Mutating a minibinder against the putative DNA ligase YkoU

The target is the putative ATP-dependent DNA ligase YkoU from Legionella sainthelensi.

Target sequence: MHEIKFDGYRIIAFIHDKKIHLKTRNNNDWTNYLLSIEQAIKKLSLQRVILDGELVLLDKHGYSDFQLLQNTIKVNANAPYVYYIFDILYYDQFDLRSLPLLKRKQILKELLAGGNKTLR

Starting minibinder: QQKLLSNDELYELIKKNYGEEAAEAFRRFVETGSEEEFKRAIEELGRAIGERVRFHRAVSRGPKLSLEFKRDLYQALVTSRPSFEEVERELQ

Modelled complex:
């Protein structure tokens, strides 16, 4: 199952109050392609956060489908993308990169504790 | 760098760099484990650095994060404070 979670696009989310930028590993800004993700992030009302994660589309069995993702990106910004968030690098006034990864994941768990089908 | 300092080491660092009031507030926080003392320690740190220190409510509220974890966040703040923009630039 771990390889299925990496069958998408690596996306870093830069969140500065109401301004959200979703960037690929090559620093391309995909925010306008990912309105469903942007809207889900806005509901969290975050101030200054940097998230690292994997963008996927899931089939009806819950597996990531990279071909479906490729064919949907740039075509439908409101598709039911899922953003699997595996790290948080900055939080409010804190550079978290000096904390062990396990503790950064604990911050993520609390941040996402309300349940979200889009932000996992 | 992922080195965590002991409470005694962190107390001395805070005392040296931010003053005795901030260091004592940190000590009370780690000794009591209370949310109120954590907020007070954050307030004293903000006073010492001349900036209001803020946490998002989803993280700072109640017992959602352990005392140990809040202490580690405190260490991260007192040891390194790059801006959002500086970290954003480094991640390009």
């Amino acid at each position: 199952m771990h390889e299925i979670k990496f069958d998408g696009y690596r996306i870093i989310a830069f969140i500065h109050d109401k301004k959200i930028h979703l960037k690929t590993r090559n620093n391309n800004d995909w925010t306008n392609y990912l309105l469903s993700i942007e809207q889900a992030i806005k509901k969290l009302s975050l101030q200054r956060v940097i998230l690292d994660g994997e963008l996927v589309l899931l089939d009806k069995h819950g597996y990531s489908d990279f071909q479906l993702l490729q064919n949907t990106i740039k075509v439908n910004a409101n598709a039911p993308y899922v953003y699997y968030i595996f790290d948080i690098l900055y939080y409010d006034q804190f550079d978290l990169r000096s904390l062990p990864l396990l503790k950064r994941k604990q911050i993520l768990k609390e941040l996402l504790a309300g349940g979200n089908k889009t932000l996992r | 760098q992922q080195k965590l300092l002991s409470n005694d080491e962190l107390y001395e660092l805070i005392k040296k760099n931010y003053g005795e009031e901030a260091a004592e507030a940190f000590r009370r926080f780690v000794e009591t484990g209370s949310e109120e003392e954590f907020k007070r320690a954050i307030e004293e740190l903000g006073r010492a650095i001349g900036e209001r220190v803020r946490f998002h409510r989803a993280v700072s509220r109640g017992p959602k994060l352990s005392l140990e974890f809040k202490r580690d966040l405190y260490q991260a703040l007192v040891t390194s404070r790059p801006s959002f923009e500086e970290v954003e630039r480094e991640l390009q």

Nothing here is measured in the lab: the structures are predicted, and each effect is judged by the model's score for the interface.

The first mutant combines F55→K and L91→W. The binder's F55 sits in a loop against target F94, while L91, in helix 5, rests on target F14, I50 and L89. By the score the pair is far inferior, and the starting sequence remains the working design. The model cannot place this binder reliably, so there are no new contacts to read. Tryptophan may be too large for the leucine's site, but its effect cannot be separated from the lysine's.

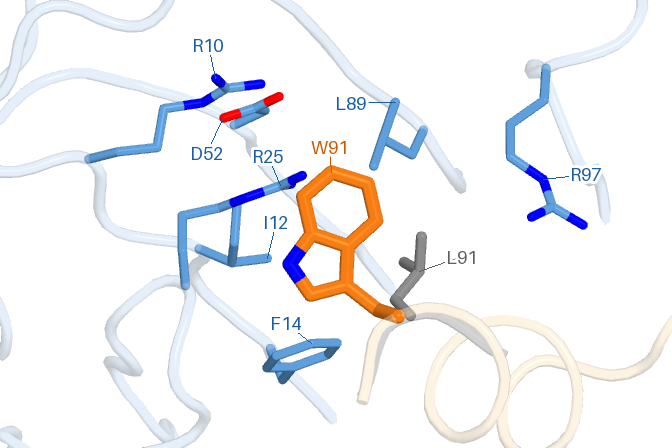
L91→W, with the old side chain in gray, the new in orange, and target residues including F14, L89 and R97 in blue. Each close-up shows one of several predicted models, with close polar atoms joined by dashes; the text goes by what most predictions agree on, which may be fewer bonds.

Next come two loop mutations, L4→V and R54→N. L4 has no consistent partner, and R54 hydrogen-bonds through its backbone to target Q93. The score is essentially unchanged, and neither is kept. V4 finds no partner either, and N54 makes the same bond, as one might expect of a main-chain contact.

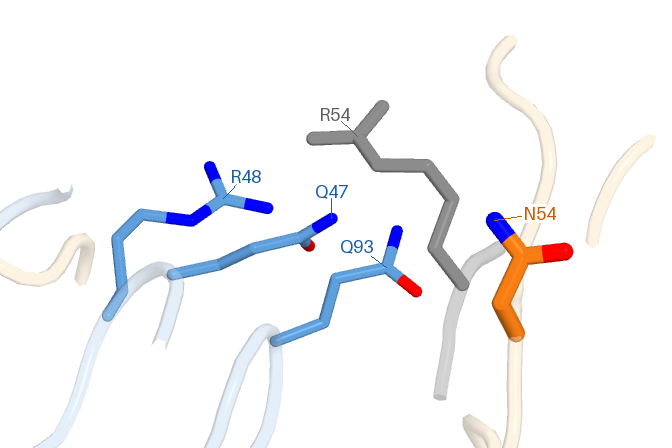
R54→N beside target Q47, R48 and Q93.

L77→F changes a single residue in helix 4, where the leucine lies against target F94. This mutant is superior by the score and becomes the working design. F77 has the same partner, so the gain probably comes from a better fit, with one aromatic ring offering a broad surface to another.

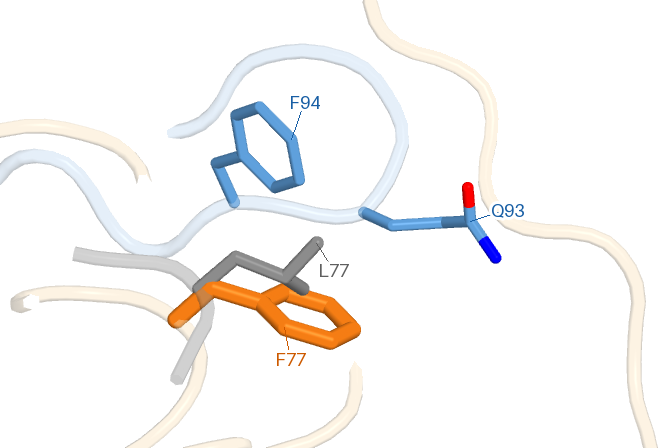
L77→F with target Q93 and F94.

F55→W is then paired with F84→E. F55 touches target F94, while F84, in helix 5, nestles among target F14, I15, H16, R48, V49, I50 and Y90 and bonds to Y90 through its backbone. The result is far inferior by the score and is dropped. No dependable complex is predicted. Putting a carboxylate into that largely hydrophobic pocket is a likely cost, though the tryptophan may contribute.

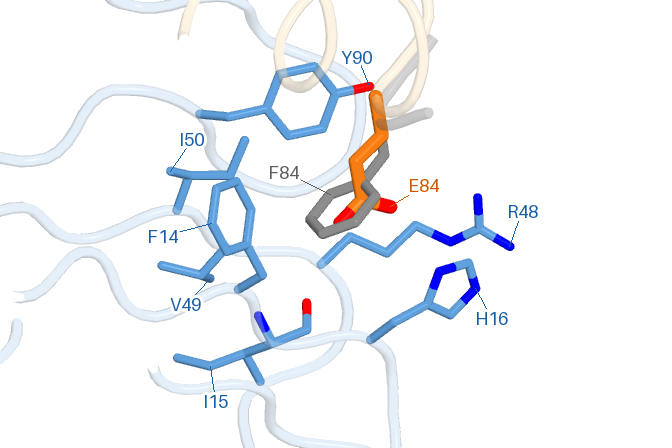
F84→E among target residues including F14, H16, I50 and Y90.

A76→T alters a helix 4 alanine that grazes target D95 and S98, and P82→I alters a loop proline that leans on target D95 and makes a backbone bond to Y90. Together they are inferior by the score, so the working design stands. I82 preserves both interactions, and T76 adds only a glancing touch on target L99. The contacts do not explain the loss, although β-branched side chains might be awkward here.

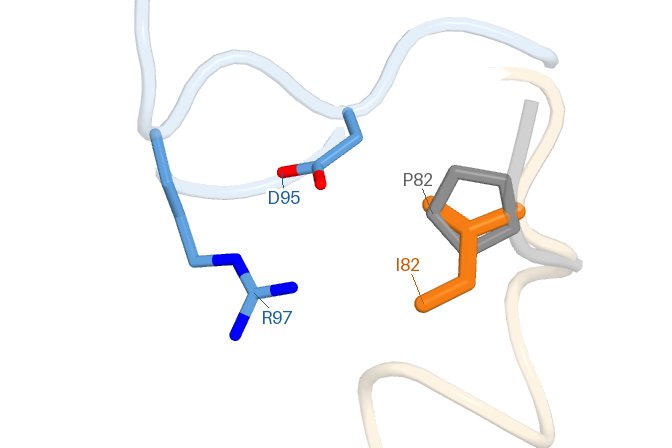
P82→I next to target D95 and R97.

The following mutant takes F77→L, at the contact with target F94, together with P82→G, beside target Y90 and D95. It comes out about level with the working design and is not adopted. L77 still meets F94, while the backbone of G82 bonds to D95 instead of Y90. Since leucine was the poorer residue at 77 on its own, a more flexible loop may be making up the difference.

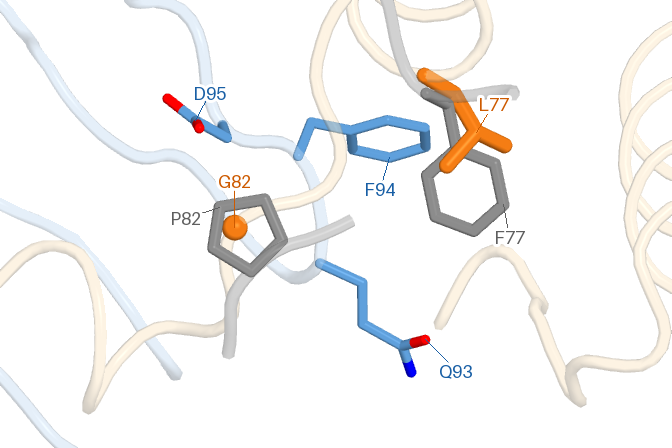
P82→G and F77→L with target Q93, F94 and D95.

With F55→E and A76→I, the binder swaps a ring that touches target F94 and an alanine that skims target D95 and S98. The score hardly moves, and the working design stays. E55 has no lasting contact, but I76 reaches target L96 and L99, and the binder's I42 settles against F94. Either the ring at 55 is dispensable or the new hydrophobic contacts offset its loss.

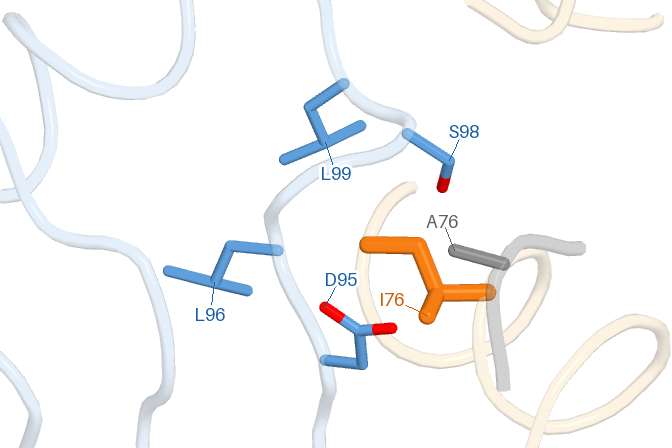
A76→I alongside target D95, L96, S98 and L99.

F55→Y and V87→Y introduce two tyrosines, one at the contact with target F94 and one in helix 5, where valine fits against target I50, Y90, D95 and R97. The score rates this mutant far inferior, and it is discarded. Y55 stays on F94. Y87 gains target L89 and a hydrogen bond to R97 but leaves D95, and the binder's L91 loses L89. The larger ring at 87 may disturb the seating of helix 5, though it is not tested alone.

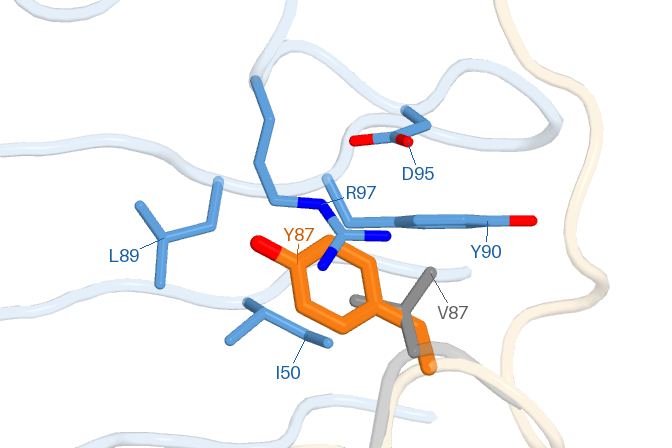
V87→Y amid target I50, L89, Y90, D95 and R97.

Tyrosines also go in as A76→Y and Q92→Y. A76 only brushes target D95 and S98, and the C-terminal Q92 rests on target N27. This pair is inferior by a wide margin in the score and is not kept. Yet both rings find partners: Y76 lies on target S98 and L99 and bonds to the S98 backbone, while Y92 spreads over target F14, K23, R25 and N27 and bonds to the T24 backbone. The binder's P82 loses its bond to target Y90, so accommodating the rings may strain the loop leading into helix 5.

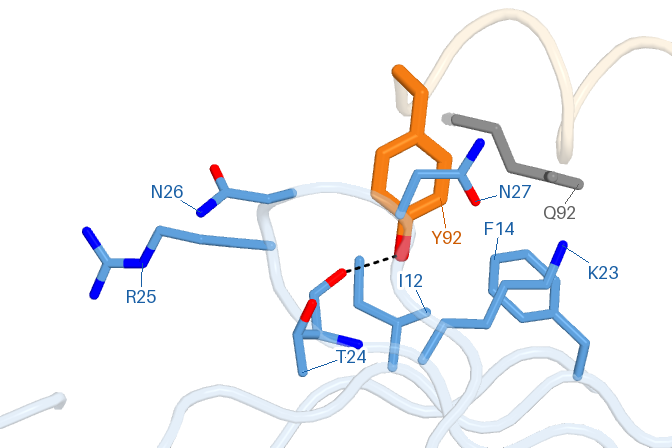
Q92→Y near target residues including F14, K23, T24, R25 and N27.

Q1→F and D72→I replace polar residues with hydrophobic ones. Q1 is in faint contact with target S98, and D72, in helix 4, forms a salt bridge with target K103. The mutant proves inferior by the score and is set aside. F1 now lies against S98 and I72 against target L99 and K103, but these contacts may not repay the loss of the charge pair.

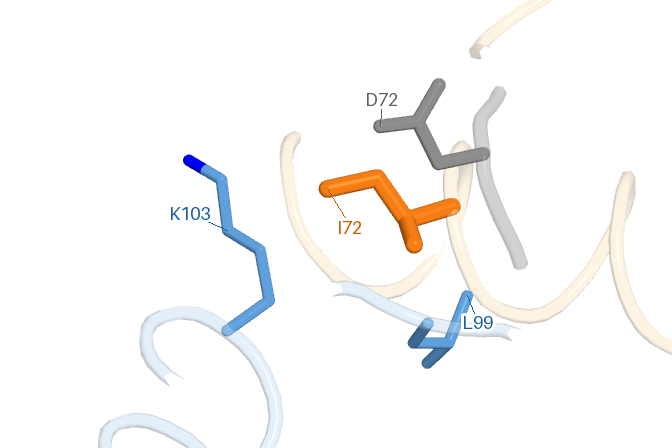
D72→I facing target L99 and K103.

K64→R changes a loop lysine with no regular partner in the working design, and P82→S changes the proline beside target Y90 and D95. By the score this combination is superior, and both mutations are carried forward. R64 just reaches target E110, and S82 keeps the proline's contacts. The binder also shifts on the target: its I42 replaces F55 against target F94, its P63 meets target Y91, and its Q2 bonds to the backbone of target R97. A small, less constrained residue at 82 may let it settle, which would agree with the glycine and isoleucine mutants, but the arginine could share the credit.

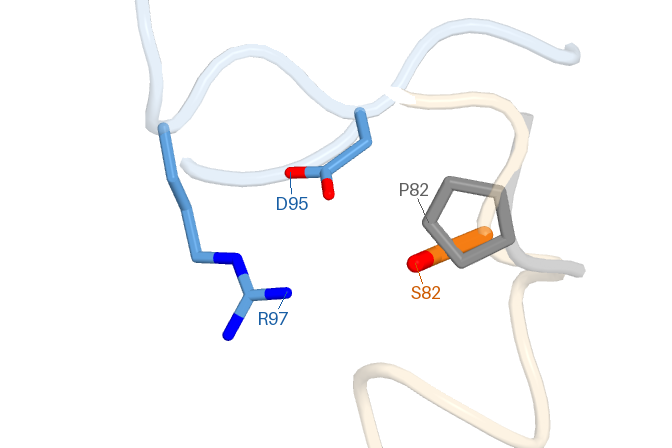
P82→S beside target D95 and R97.

S60→L replaces a loop serine that lightly touches target S45. The leucine is inferior by the score, so serine stays. L60 makes no persistent contact, and the binder's F55 returns to target F94 while I42 and P63 lose their holds on target F94 and Y91. The mutation seems to act indirectly, undoing part of the previous rearrangement.

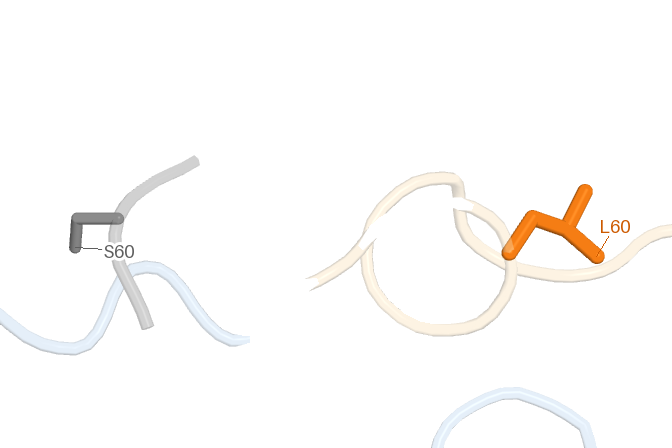
S60→L, with the old binder overlaid on the new pose and no target residue near enough to draw.

K3→R comes with F69→V. K3 is a loop residue without a stable contact, and F69, in helix 4, lies on target Q106 and E110. The score finds this mutant superior, making it the working design. R3 remains unengaged, whereas V69 keeps both partners and adds target I107. The binder's N-terminus also docks, with Q1 on target P100 and bonded to the L101 backbone, and Q2 pairing main chain to main chain with target S98. Valine may let helix 4 sit more snugly, although R3 adjoins the newly docked residues and could matter too.

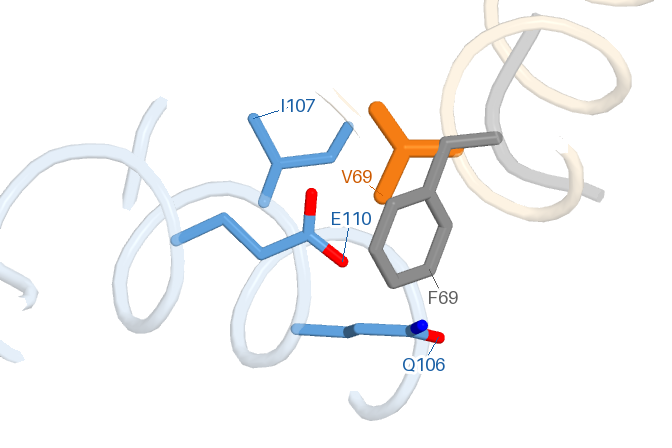
F69→V against target Q106, I107 and E110.

L73→A trims a helix 4 leucine that touches both Y91 and F94 of the target. On its own it leaves the design far inferior by the score, and the leucine is retained. A73 reaches only F94, and the new contacts of the binder's Q1 and Q2 disappear. The binder's F55 moves onto both target rings without rescuing the score, which suggests that L73 helps hold the whole helix in position.

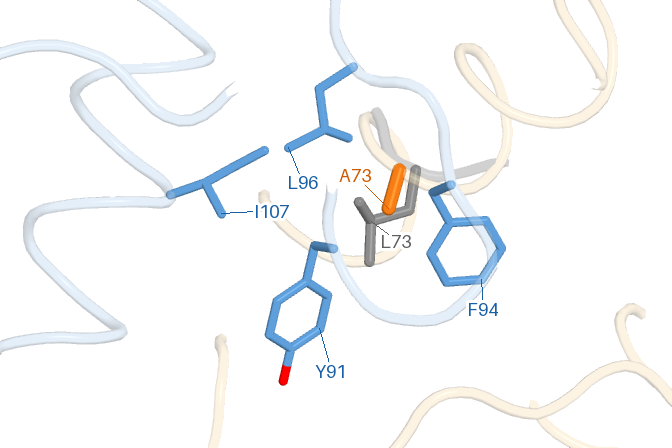
L73→A with target Y91, F94, L96 and I107.

V69→F and F77→L restore two starting residues in helix 4, where V69 contacts target Q106, I107 and E110 and F77 contacts target F94. The double reversion is far inferior by the score and is not taken up. L77 still touches F94, but F69 lacks Q106, and the N-terminal contacts with target S98, P100 and L101 are lost. Because R3 is still present, the docking of the N-terminus probably depends on how helix 4 sits.

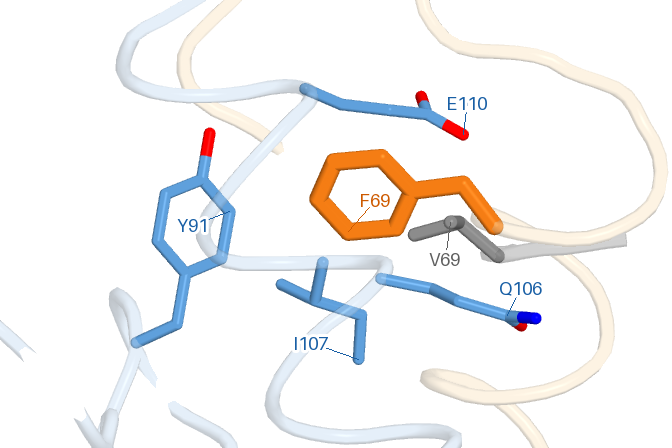
V69→F near target Y91, Q106, I107 and E110.

Two loop positions change in L4→Y and S66→K. In the working design L4 lies on target P100 and K103, and S66 hydrogen-bonds to target E110 through both backbone and side chain. The score puts the mutant far below the working design, which is kept. Y4 has the leucine's partners, K66 trades the hydrogen bonds for a salt bridge to E110, and the binder's Q1 and Q2 lose their grip. A flexible lysine may locate the loop less precisely than serine, or the tyrosine may crowd the N-terminus.

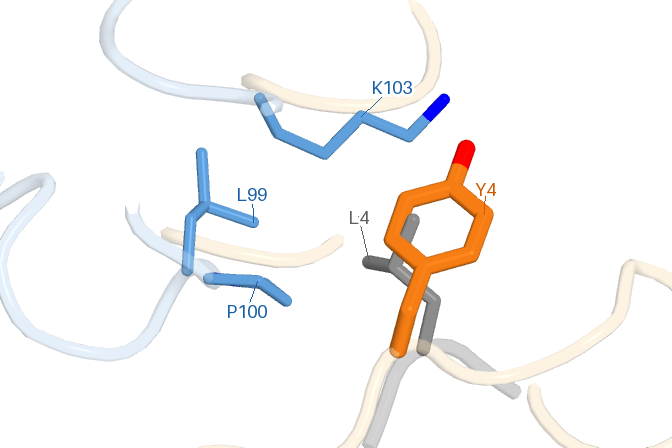
L4→Y beside target L99, P100 and K103.

E68→N is tried with F84→E. E68, in helix 4, makes a salt bridge to target K103 and a hydrogen bond to Q106, and F84 fills the pocket around target F14, I50 and Y90. This mutant is inferior by the score, and neither mutation is kept. N68 loses hold of the target. E84 finds polar partners in target H16 and R48 and stays on I50 and Y90, but gives up F14, I15 and V49. Those new polar bonds probably cannot cover the combined loss of the ring and the E68 contacts.

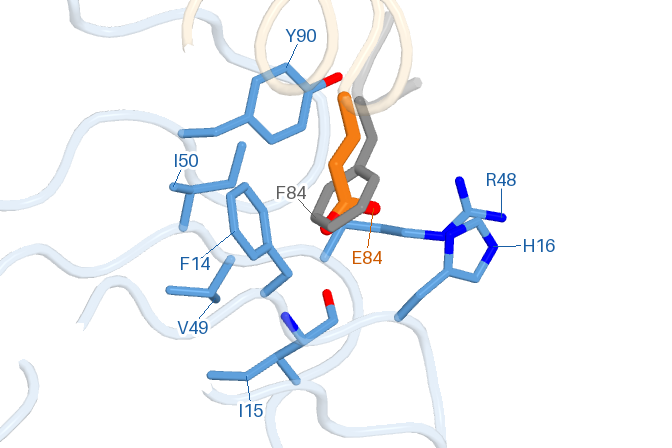
F84→E surrounded by target residues including F14, H16, R48, I50 and Y90.

The best design overall carries K3→R, K64→R, F69→V, L77→F and P82→S. It is far superior to the start by the score, and its interface is predicted with confidence.

Final sequence: QQRLLSNDELYELIKKNYGEEAAEAFRRFVETGSEEEFKRAIEELGRAIGERVRFHRAVSRGPRLSLEVKRDLYQAFVTSRSSFEEVERELQ

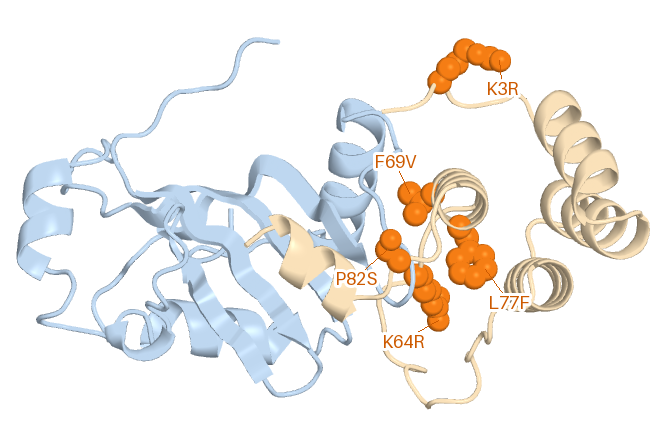
The whole final complex, with the target in pale blue, the binder in pale orange and the side chains that differ from the start as orange spheres.

The predictions favor a binder that lays well-fitted hydrophobic side chains on this target from two helices. In helix 4, the clearest evidence is for leucine at 73, spanning target Y91 and F94, and phenylalanine at 77, also on F94, since both are tested by single mutations. A compact valine at 69 appears to suit target I107. In helix 5, paired mutations point to keeping phenylalanine at 84 in the pocket by target F14, I50 and Y90, with the aliphatic V87 and L91 alongside.

Around that core, the predictions favor acidic residues at binder positions 68 and 72 near target K103, serine at 66 to bond with target E110, a small residue such as serine at 82, and an N-terminus free to lie along target S98 to L101. They argue against shrinking the binder's L73, charging position 84, or putting leucine at 60. Mutants with large aromatics at 87, 91 or 92 also fare badly, though each carries a second mutation. Extra contacts alone are a poor guide to predicted binding here, because a side chain that gains partners often comes with losses elsewhere in the interface.